Scientist: What surface does this minibinder cover on the bacterial UPF0303 protein NT01EI_1570?

Target: MSSEEALARLAAEEQQLQFTLFNPDTAWQLGCALRQEAGRRGLHVTIDIQFAGQTLFHCAMPGTSPDNAEWIRRKRNVVLRFQRSSYAMGMRLTLRNTTLEAFYGLDPADYASQGGSFPLRIVNCGCVGAISVSGAPQLDDHLLVSEVIARFLGINQ

Starting binder: MSKEELERKFQKAFQAYAEKGPDSEEFKKAFEEFKKALKEFEEEIDDDDIDDIEFRYKMQKYFAYFAMQGLQNQ

Co-folded model of the target and the binder:
Amino acid sequence: MSSEEALARLAAEEQQLQFTLFNPDTAWQLGCALRQEAGRRGLHVTIDIQFAGQTLFHCAMPGTSPDNAEWIRRKRNVVLRFQRSSYAMGMRLTLRNTTLEAFYGLDPADYASQGGSFPLRIVNCGCVGAISVSGAPQLDDHLLVSEVIARFLGINQ
Amino acid sequence: MSKEELERKFQKAFQAYAEKGPDSEEFKKAFEEFKKALKEFEEEIDDDDIDDIEFRYKMQKYFAYFAMQGLQNQ
């Protein structure tokens, strides 16, 4: 499988993960599921769920710091601009041998293309927010979020 | 769908929201038209063009705000 094919497959898999309903109760349940699964994996992360600019869930597990929340903000900015996971954007930039600053003129102080932020998609509404974690290596952050969302939605990937 | 047409759809929905409220049939119809237009615009976006990306982001923020208001009225 070529690198371009792998990126296309990742994008298609991410598009499958859409909520039919998302409200503050959904955010609470998903956030708690993320915290529980992070604990099961031995990860220490900050978790954030933002919908339309409103934070609906935010939890800092023991062992995290304010830097984790700052990483989340920067990763979320990528998700909201590109409507792709921050992991997928990082892969795309690596394949093109470029950066957000070099290609798009985006300030690295406000944008991070490392895994851990994932588009909050609602069926027929597109990307309306982001579900994010920070505190583990970027692939672990990304897989925690994507796999918990898939399980929460009952979607096998 | 041009950027100008999408902005007009947004403005129609915004005005209906402001004048008639989120539960009005006028807003619901205008919101559905805005939603459809945004989806059509999304199909035409150039992901390598920062101006297209920023415009989509602006329109999607407005759309997300309206979608969230609908949840609050359930």
């Amino acid at each position: 499988m070529s690198s371009e094919e792998a990126l296309a497959r990742l994008a298609a898999e991410e598009q499958q993960l859409q909520f039919t309903l998302f409200n503050p109760d959904t955010a609470w349940q998903l956030g708690c599921a993320l915290r529980q699964e992070a604990g099961r994996r031995g990860l220490h992360v900050t978790i954030d769920i933002q919908f339309a600019g409103q934070t609906l869930f935010h939890c800092a597990m023991p062992g995290t710091s304010p830097d984790n929340a700052e990483w989340i903000r920067r990763k979320r900015n990528v998700v909201l601009r590109f409507q792709r996971s921050s992991y997928a954007m990082g892969m795309r930039l690596t394949l093109r041998n470029t950066t957000l600053e070099a290609f798009y003129g985006l300030d690295p102080a406000d944008y991070a293309s490392q895994g851990g932020s994932f588009p909050l998609r609602i069926v027929n509404c597109g990307c309306v927010g982001a579900i994010s974690v920070s505190g583990a290596p970027q692939l672990d952050d990304h897989l925690l979020v994507s796999e918990v969302i898939a399980r929460f939605l009952g979607i096998n990937q | 769908m041009s950027k100008e047409e999408l902005e007009r759809k947004f403005q129609k929905a915004f005005q209906a929201y402001a004048e008639k409220g989120p539960d009005s049939e006028e807003f619901k119809k205008a919101f559905e038209e805005f939603k459809k237009a945004l989806k059509e615009f999304e199909e035409e976006i150039d992901d390598d063009d920062i101006d297209d990306i920023e415009f989509r982001y602006k329109m999607q923020k407005y759309f997300a705000y309206f979608a969230m208001q609908g949840l609050q009225n359930q």

Colleague: Mainly through its third helix and the preceding loop, it covers an arginine-rich area, including target Arg81, Arg92 and Arg96, and a largely nonpolar patch around Phe51, Cys125 and Val128. All structures and outcomes here are computed, with binding effects inferred from a model's assessment of the interface, not measured.

Scientist: With the starting binder as the reference, what does D47P+A64Y do?

Colleague: It is expected to be a much weaker binder, with no reliable placement. Loop residue Asp47 had salt bridges to target Arg84 and Arg92, which proline cannot make. Helix residue Ala64 sat against target Ala52 and Val128, where tyrosine may not fit.

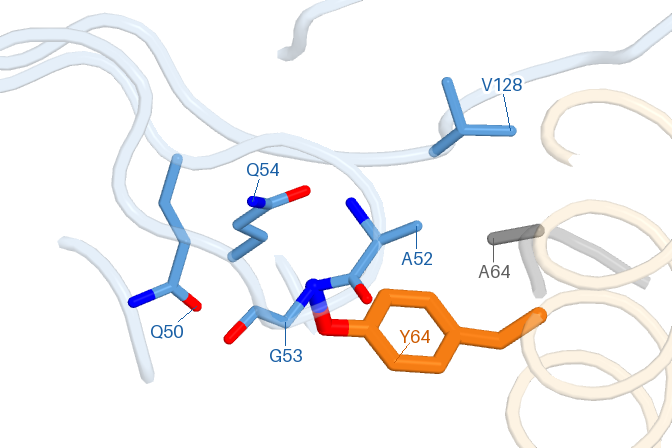
A64Y near target Ala52 and Val128, with the old side chain gray, the new orange and target residues blue. The close-ups each come from a single predicted structure, whose polar contacts are dashed; some don't hold up in repeat predictions, and the text doesn't count them.

Scientist: What about F10R+E43K+M68F?

Colleague: That is expected to bind more strongly and becomes the reference. Binder positions 10 and 43 make no lasting target contact. Met68 touched target Phe51, Ala52 and Gln54, whereas Phe68 touches just Phe51. Aromatic pairing may help, though that edit isn't isolated.

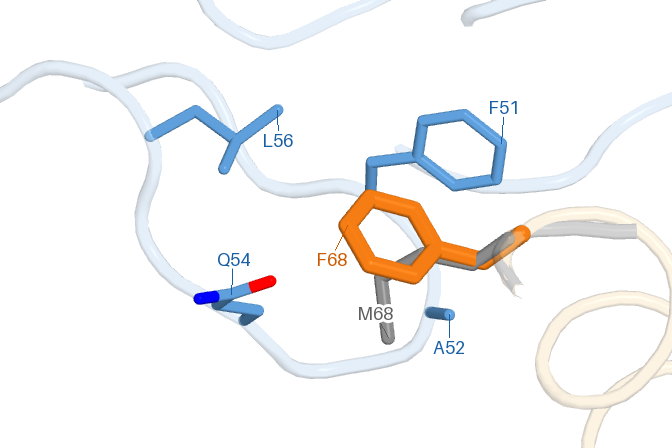
M68F beside target Phe51, Ala52 and Gln54.

Scientist: Next, D48E+Y65S+F68L?

Colleague: Predicted binding falls sharply. In the binder's loop, Glu48 keeps Asp48's salt bridge to target Arg96 but loses Arg92. Position 65 still grazes target Ala52, and Leu68 spreads over Phe51, Ala52 and Gln54. Elsewhere, binder Arg56 and Tyr57 lose hydrogen bonds to target Arg81, so the damage may be distributed.

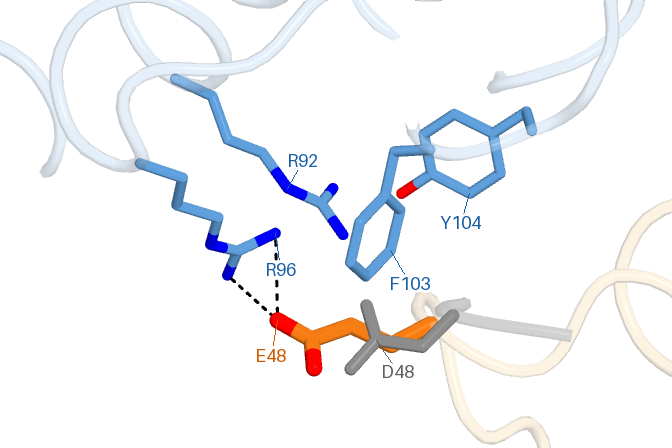
D48E with target Arg92, Arg96 and Phe103.

Scientist: And K35T+Y57Q+F68A?

Colleague: Expect a weaker binder. Thr35, in the second helix, loses lysine's hydrogen bond to the target's Asn124 backbone. Gln57 preserves tyrosine's contacts with target Leu80 and Arg81, and Ala68 still meets Phe51, but these smaller side chains probably bury less surface.

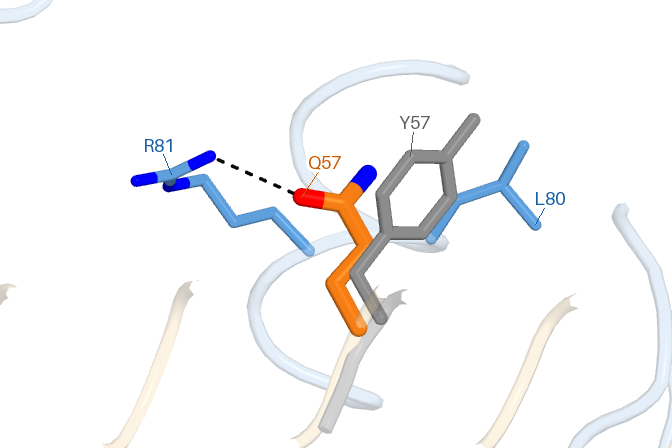
Y57Q beside target Leu80 and Arg81.

Scientist: How does I53P+E54L fare?

Colleague: It is predicted to bind far more weakly, and its position is uncertain. Binder Ile53 nestled against target Arg81, Phe82 and Tyr104, while Glu54 paired with Arg81. Proline could distort the third helix, and leucine cannot form that salt bridge.

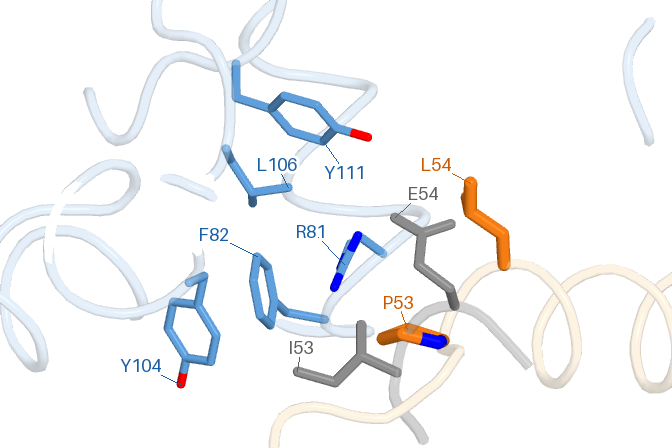
I53P+E54L near target Arg81, Phe82 and Tyr104.

Scientist: What happens with K35Q+K39Y+Y65M?

Colleague: Expected binding is about unchanged, so the reference stays. Gln35 keeps the hydrogen bond to the target's Asn124 backbone, Tyr39 gives up only a glancing contact there, and Met65 brushes target Ala52 as tyrosine did. These peripheral positions seem tolerant.

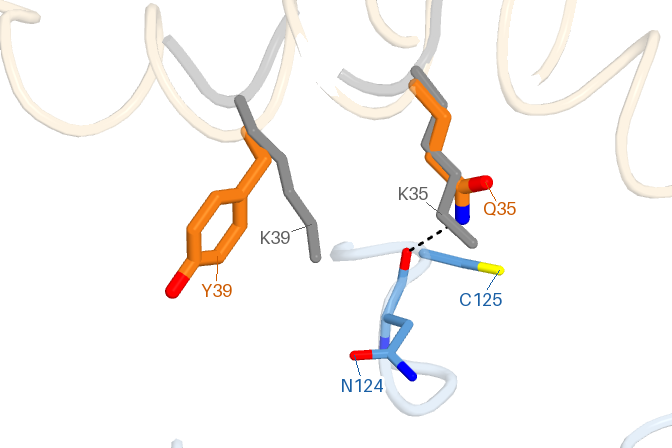
K35Q+K39Y near target Asn124 and Cys125.

Scientist: And D48Y+Q60L?

Colleague: A much weaker binder is expected, without a dependable pose. Tyrosine removes the charge that binder Asp48 offered target Arg92 and Arg96. Leucine's side chain cannot replace Gln60's hydrogen bonds to the target backbone at Cys125 and Cys127. Either loss could be responsible.

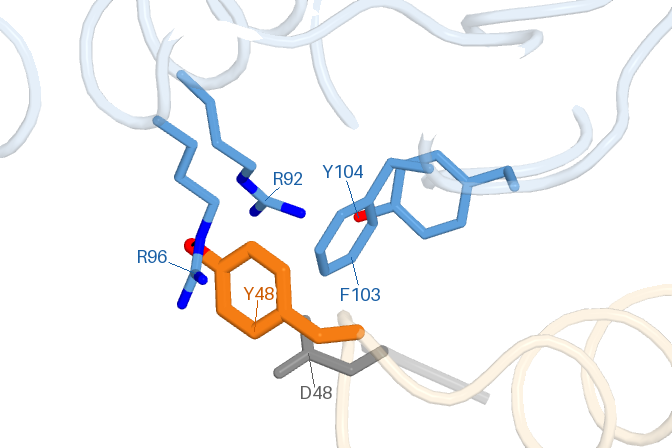
D48Y with target Arg92, Arg96 and Phe103.

Scientist: What about Y57F+L71M?

Colleague: This is expected to be a stronger binder, and it takes over as the reference. Phe57 still lies against target Leu80 and Arg81, so tyrosine's hydrogen bond to Arg81 appears dispensable. Met71 trades leucine's contact with target Phe51 for light touches on Phe22 and Asn23. Meanwhile, binder Phe68 gains target Ile122, Cys125 and Val128, which may explain the improvement.

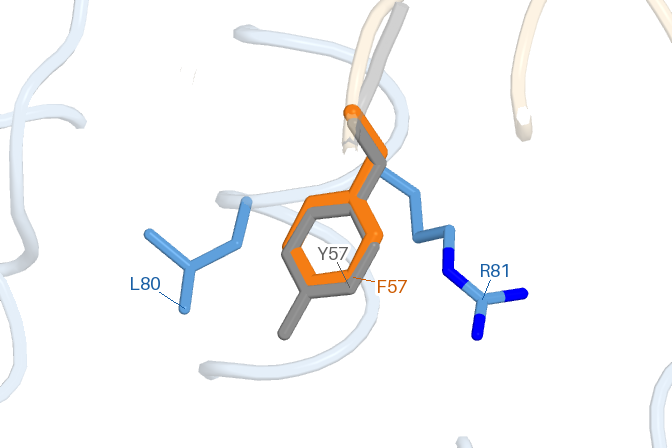
Y57F beside target Leu80 and Arg81.

Scientist: Then I53W+E54A+A64K?

Colleague: Predicted binding is far weaker, with no settled arrangement. Tryptophan may crowd Ile53's site by target Phe82 and Tyr104, alanine removes the salt bridge to Arg81, and lysine brings bulk and charge to the spot beside Ala52 and Val128.

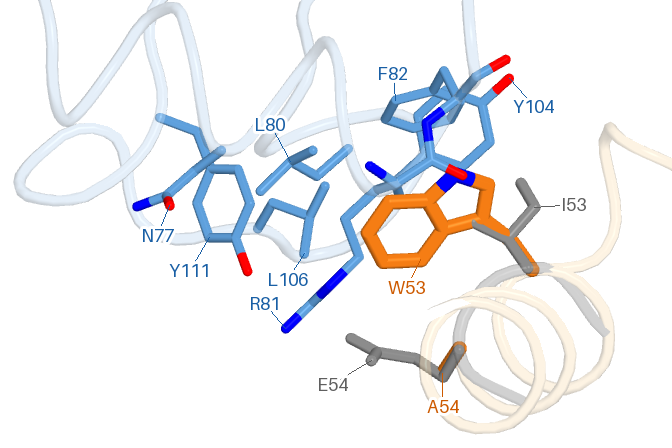
I53W+E54A laid onto the earlier design's pose, near target Arg81, Phe82 and Tyr104.

Scientist: What does E42I+R56Q+F68Y give?

Colleague: It is expected to be a much weaker binder and cannot be placed reliably. Binder Glu42 only skimmed target Gln83, but Arg56 rested against it and hydrogen-bonded to the Arg81 backbone. Glutamine may fall short, while Tyr68 adds a hydroxyl where phenylalanine had nonpolar neighbors.

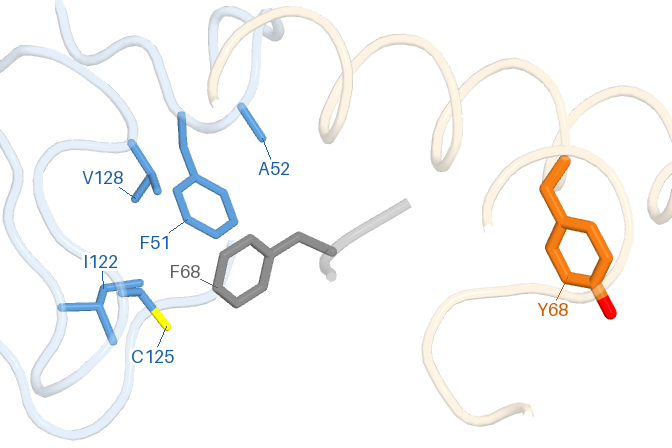
F68Y laid onto the earlier design's pose, near target Phe51, Ile122 and Val128.

Scientist: And D48P+F68E?

Colleague: Again, expected binding drops steeply and the pose is unresolved. Proline removes binder Asp48's salt bridge to target Arg96. Glutamate replaces a ring nestled among target Phe51, Ile122, Cys125 and Val128, where a charge is probably costly.

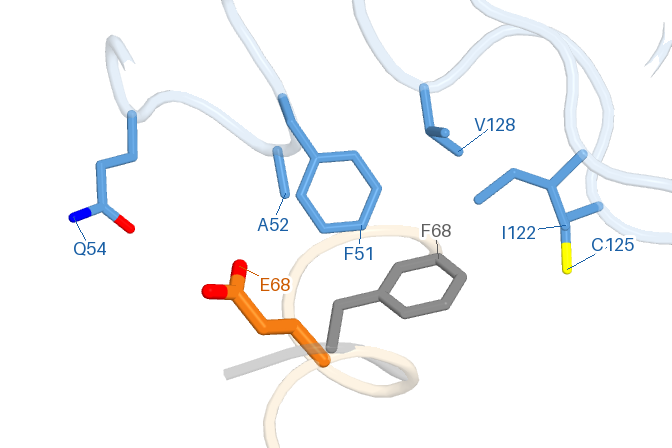
F68E laid onto the earlier design's pose, near target Phe51, Cys125 and Val128.

Scientist: How about E42Y+D47Y+R56A?

Colleague: The prediction is a far weaker binder, despite new contacts. Tyr42 hydrogen-bonds to target Gln83, and Tyr47 leans on Arg84 and Arg92. However, position 47 loses its backbone hydrogen bond to Arg92, and Ala56 loses arginine's bond to Arg81. Binder Ile50, Ile53 and Gln60 also shed contacts, suggesting a wider shift.

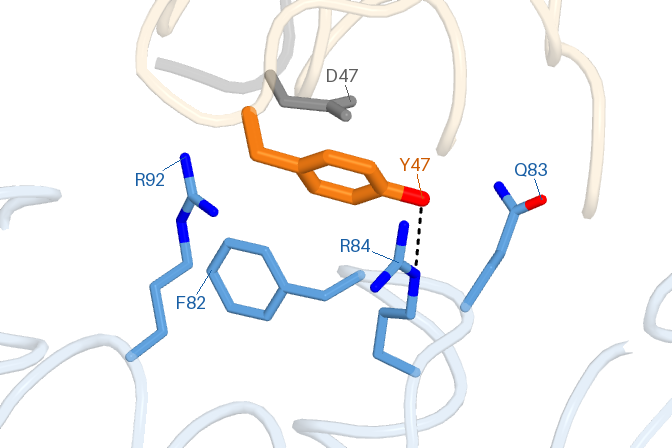
D47Y with target Gln83, Arg84 and Arg92.

Scientist: Next, E54K+R56V+M71L?

Colleague: Much weaker binding is expected, with no trustworthy placement. Lys54 puts a positive charge where glutamate paired with target Arg81, and Val56 lacks arginine's reach toward the backbone there. Leu71 merely restores the starting residue, making it the less likely cause.

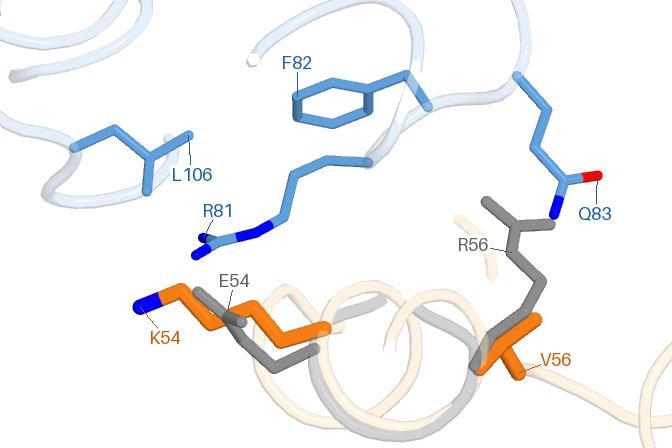
R56V+E54K laid onto the earlier design's pose, near target Arg81 and Gln83.

Scientist: What about D47V+D48M?

Colleague: That is also expected to be a far weaker binder, its position undetermined. Asp47's backbone hydrogen-bonded to target Arg92 and Tyr104, and Asp48 paired with Arg96. Two nonpolar replacements remove charge complementarity and may reshape the loop.

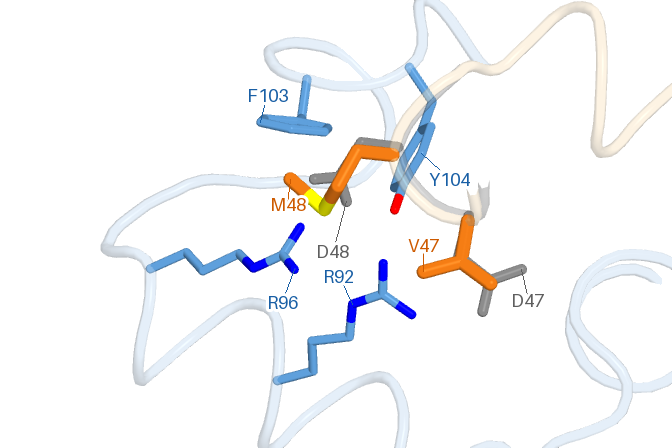
D48M+D47V near target Arg92, Arg96 and Tyr104.

Scientist: And F14S+I45L+F63I?

Colleague: Predicted binding strengthens, making this the reference. Binder positions 14 and 45 have no persistent target contact, and Ile63 keeps target Cys125 but loses phenylalanine's contact with Val128. Binder Lys35 and Gln60 gain contacts with target Cys125 and Cys127, respectively, and Lys39 hydrogen-bonds to Asn124. Yet binder Arg56 loses its backbone partner and Phe68 loses neighbors, so contacts don't clearly explain the gain.

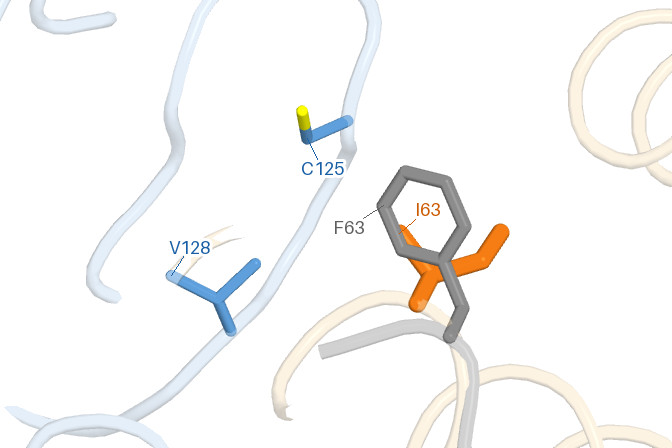
F63I beside target Cys125 and Val128.

Scientist: What does E54D+Q69L do?

Colleague: It is expected to bind about equally, so neither edit is kept. Asp54 preserves the salt bridge to target Arg81, suggesting that charge matters more than length here. Binder position 69 has no regular target contact either way.

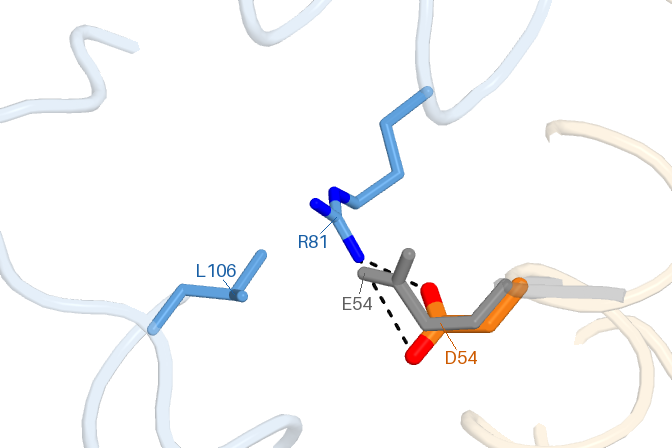
E54D with target Arg81 and Leu106.

Scientist: Which design comes out best overall?

Colleague: The one combining F10R+E43K+M68F, Y57F+L71M and F14S+I45L+F63I. It is expected to be a much stronger binder than the start, with a confidently modelled interface.

Final binder: MSKEELERKRQKASQAYAEKGPDSEEFKKAFEEFKKALKEFEKELDDDDIDDIEFRFKMQKYIAYFAFQGMQNQ

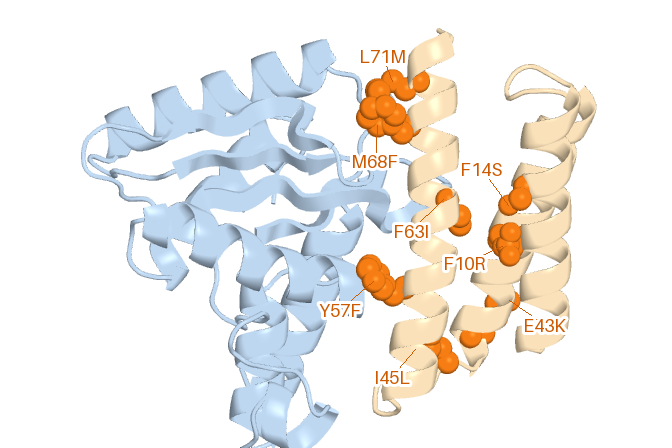
The final complex, with the target pale blue, the binder pale orange and side chains differing from the start as orange spheres.

Scientist: So what does this target want from a binder?

Colleague: Edits came in groups, so individual roles are inferred. The predictions favor aspartates at binder positions 47 and 48 by target Arg92 and Arg96, and an acid at 54 for Arg81. They favor Ile50 and Ile53 against target Tyr104, Phe57 against Leu80, Arg56 beside Gln83, and Gln60 bonding to the backbone at Cys125 and Cys127. On the nonpolar patch, they favor Ile63 at target Cys125, a small Ala64 by Ala52 and Val128, and Phe68 with Met71 at Phe51. They argue against removing those acids, replacing Arg56, introducing proline in the loop or third helix, enlarging 53 or 64, and making 68 small or polar.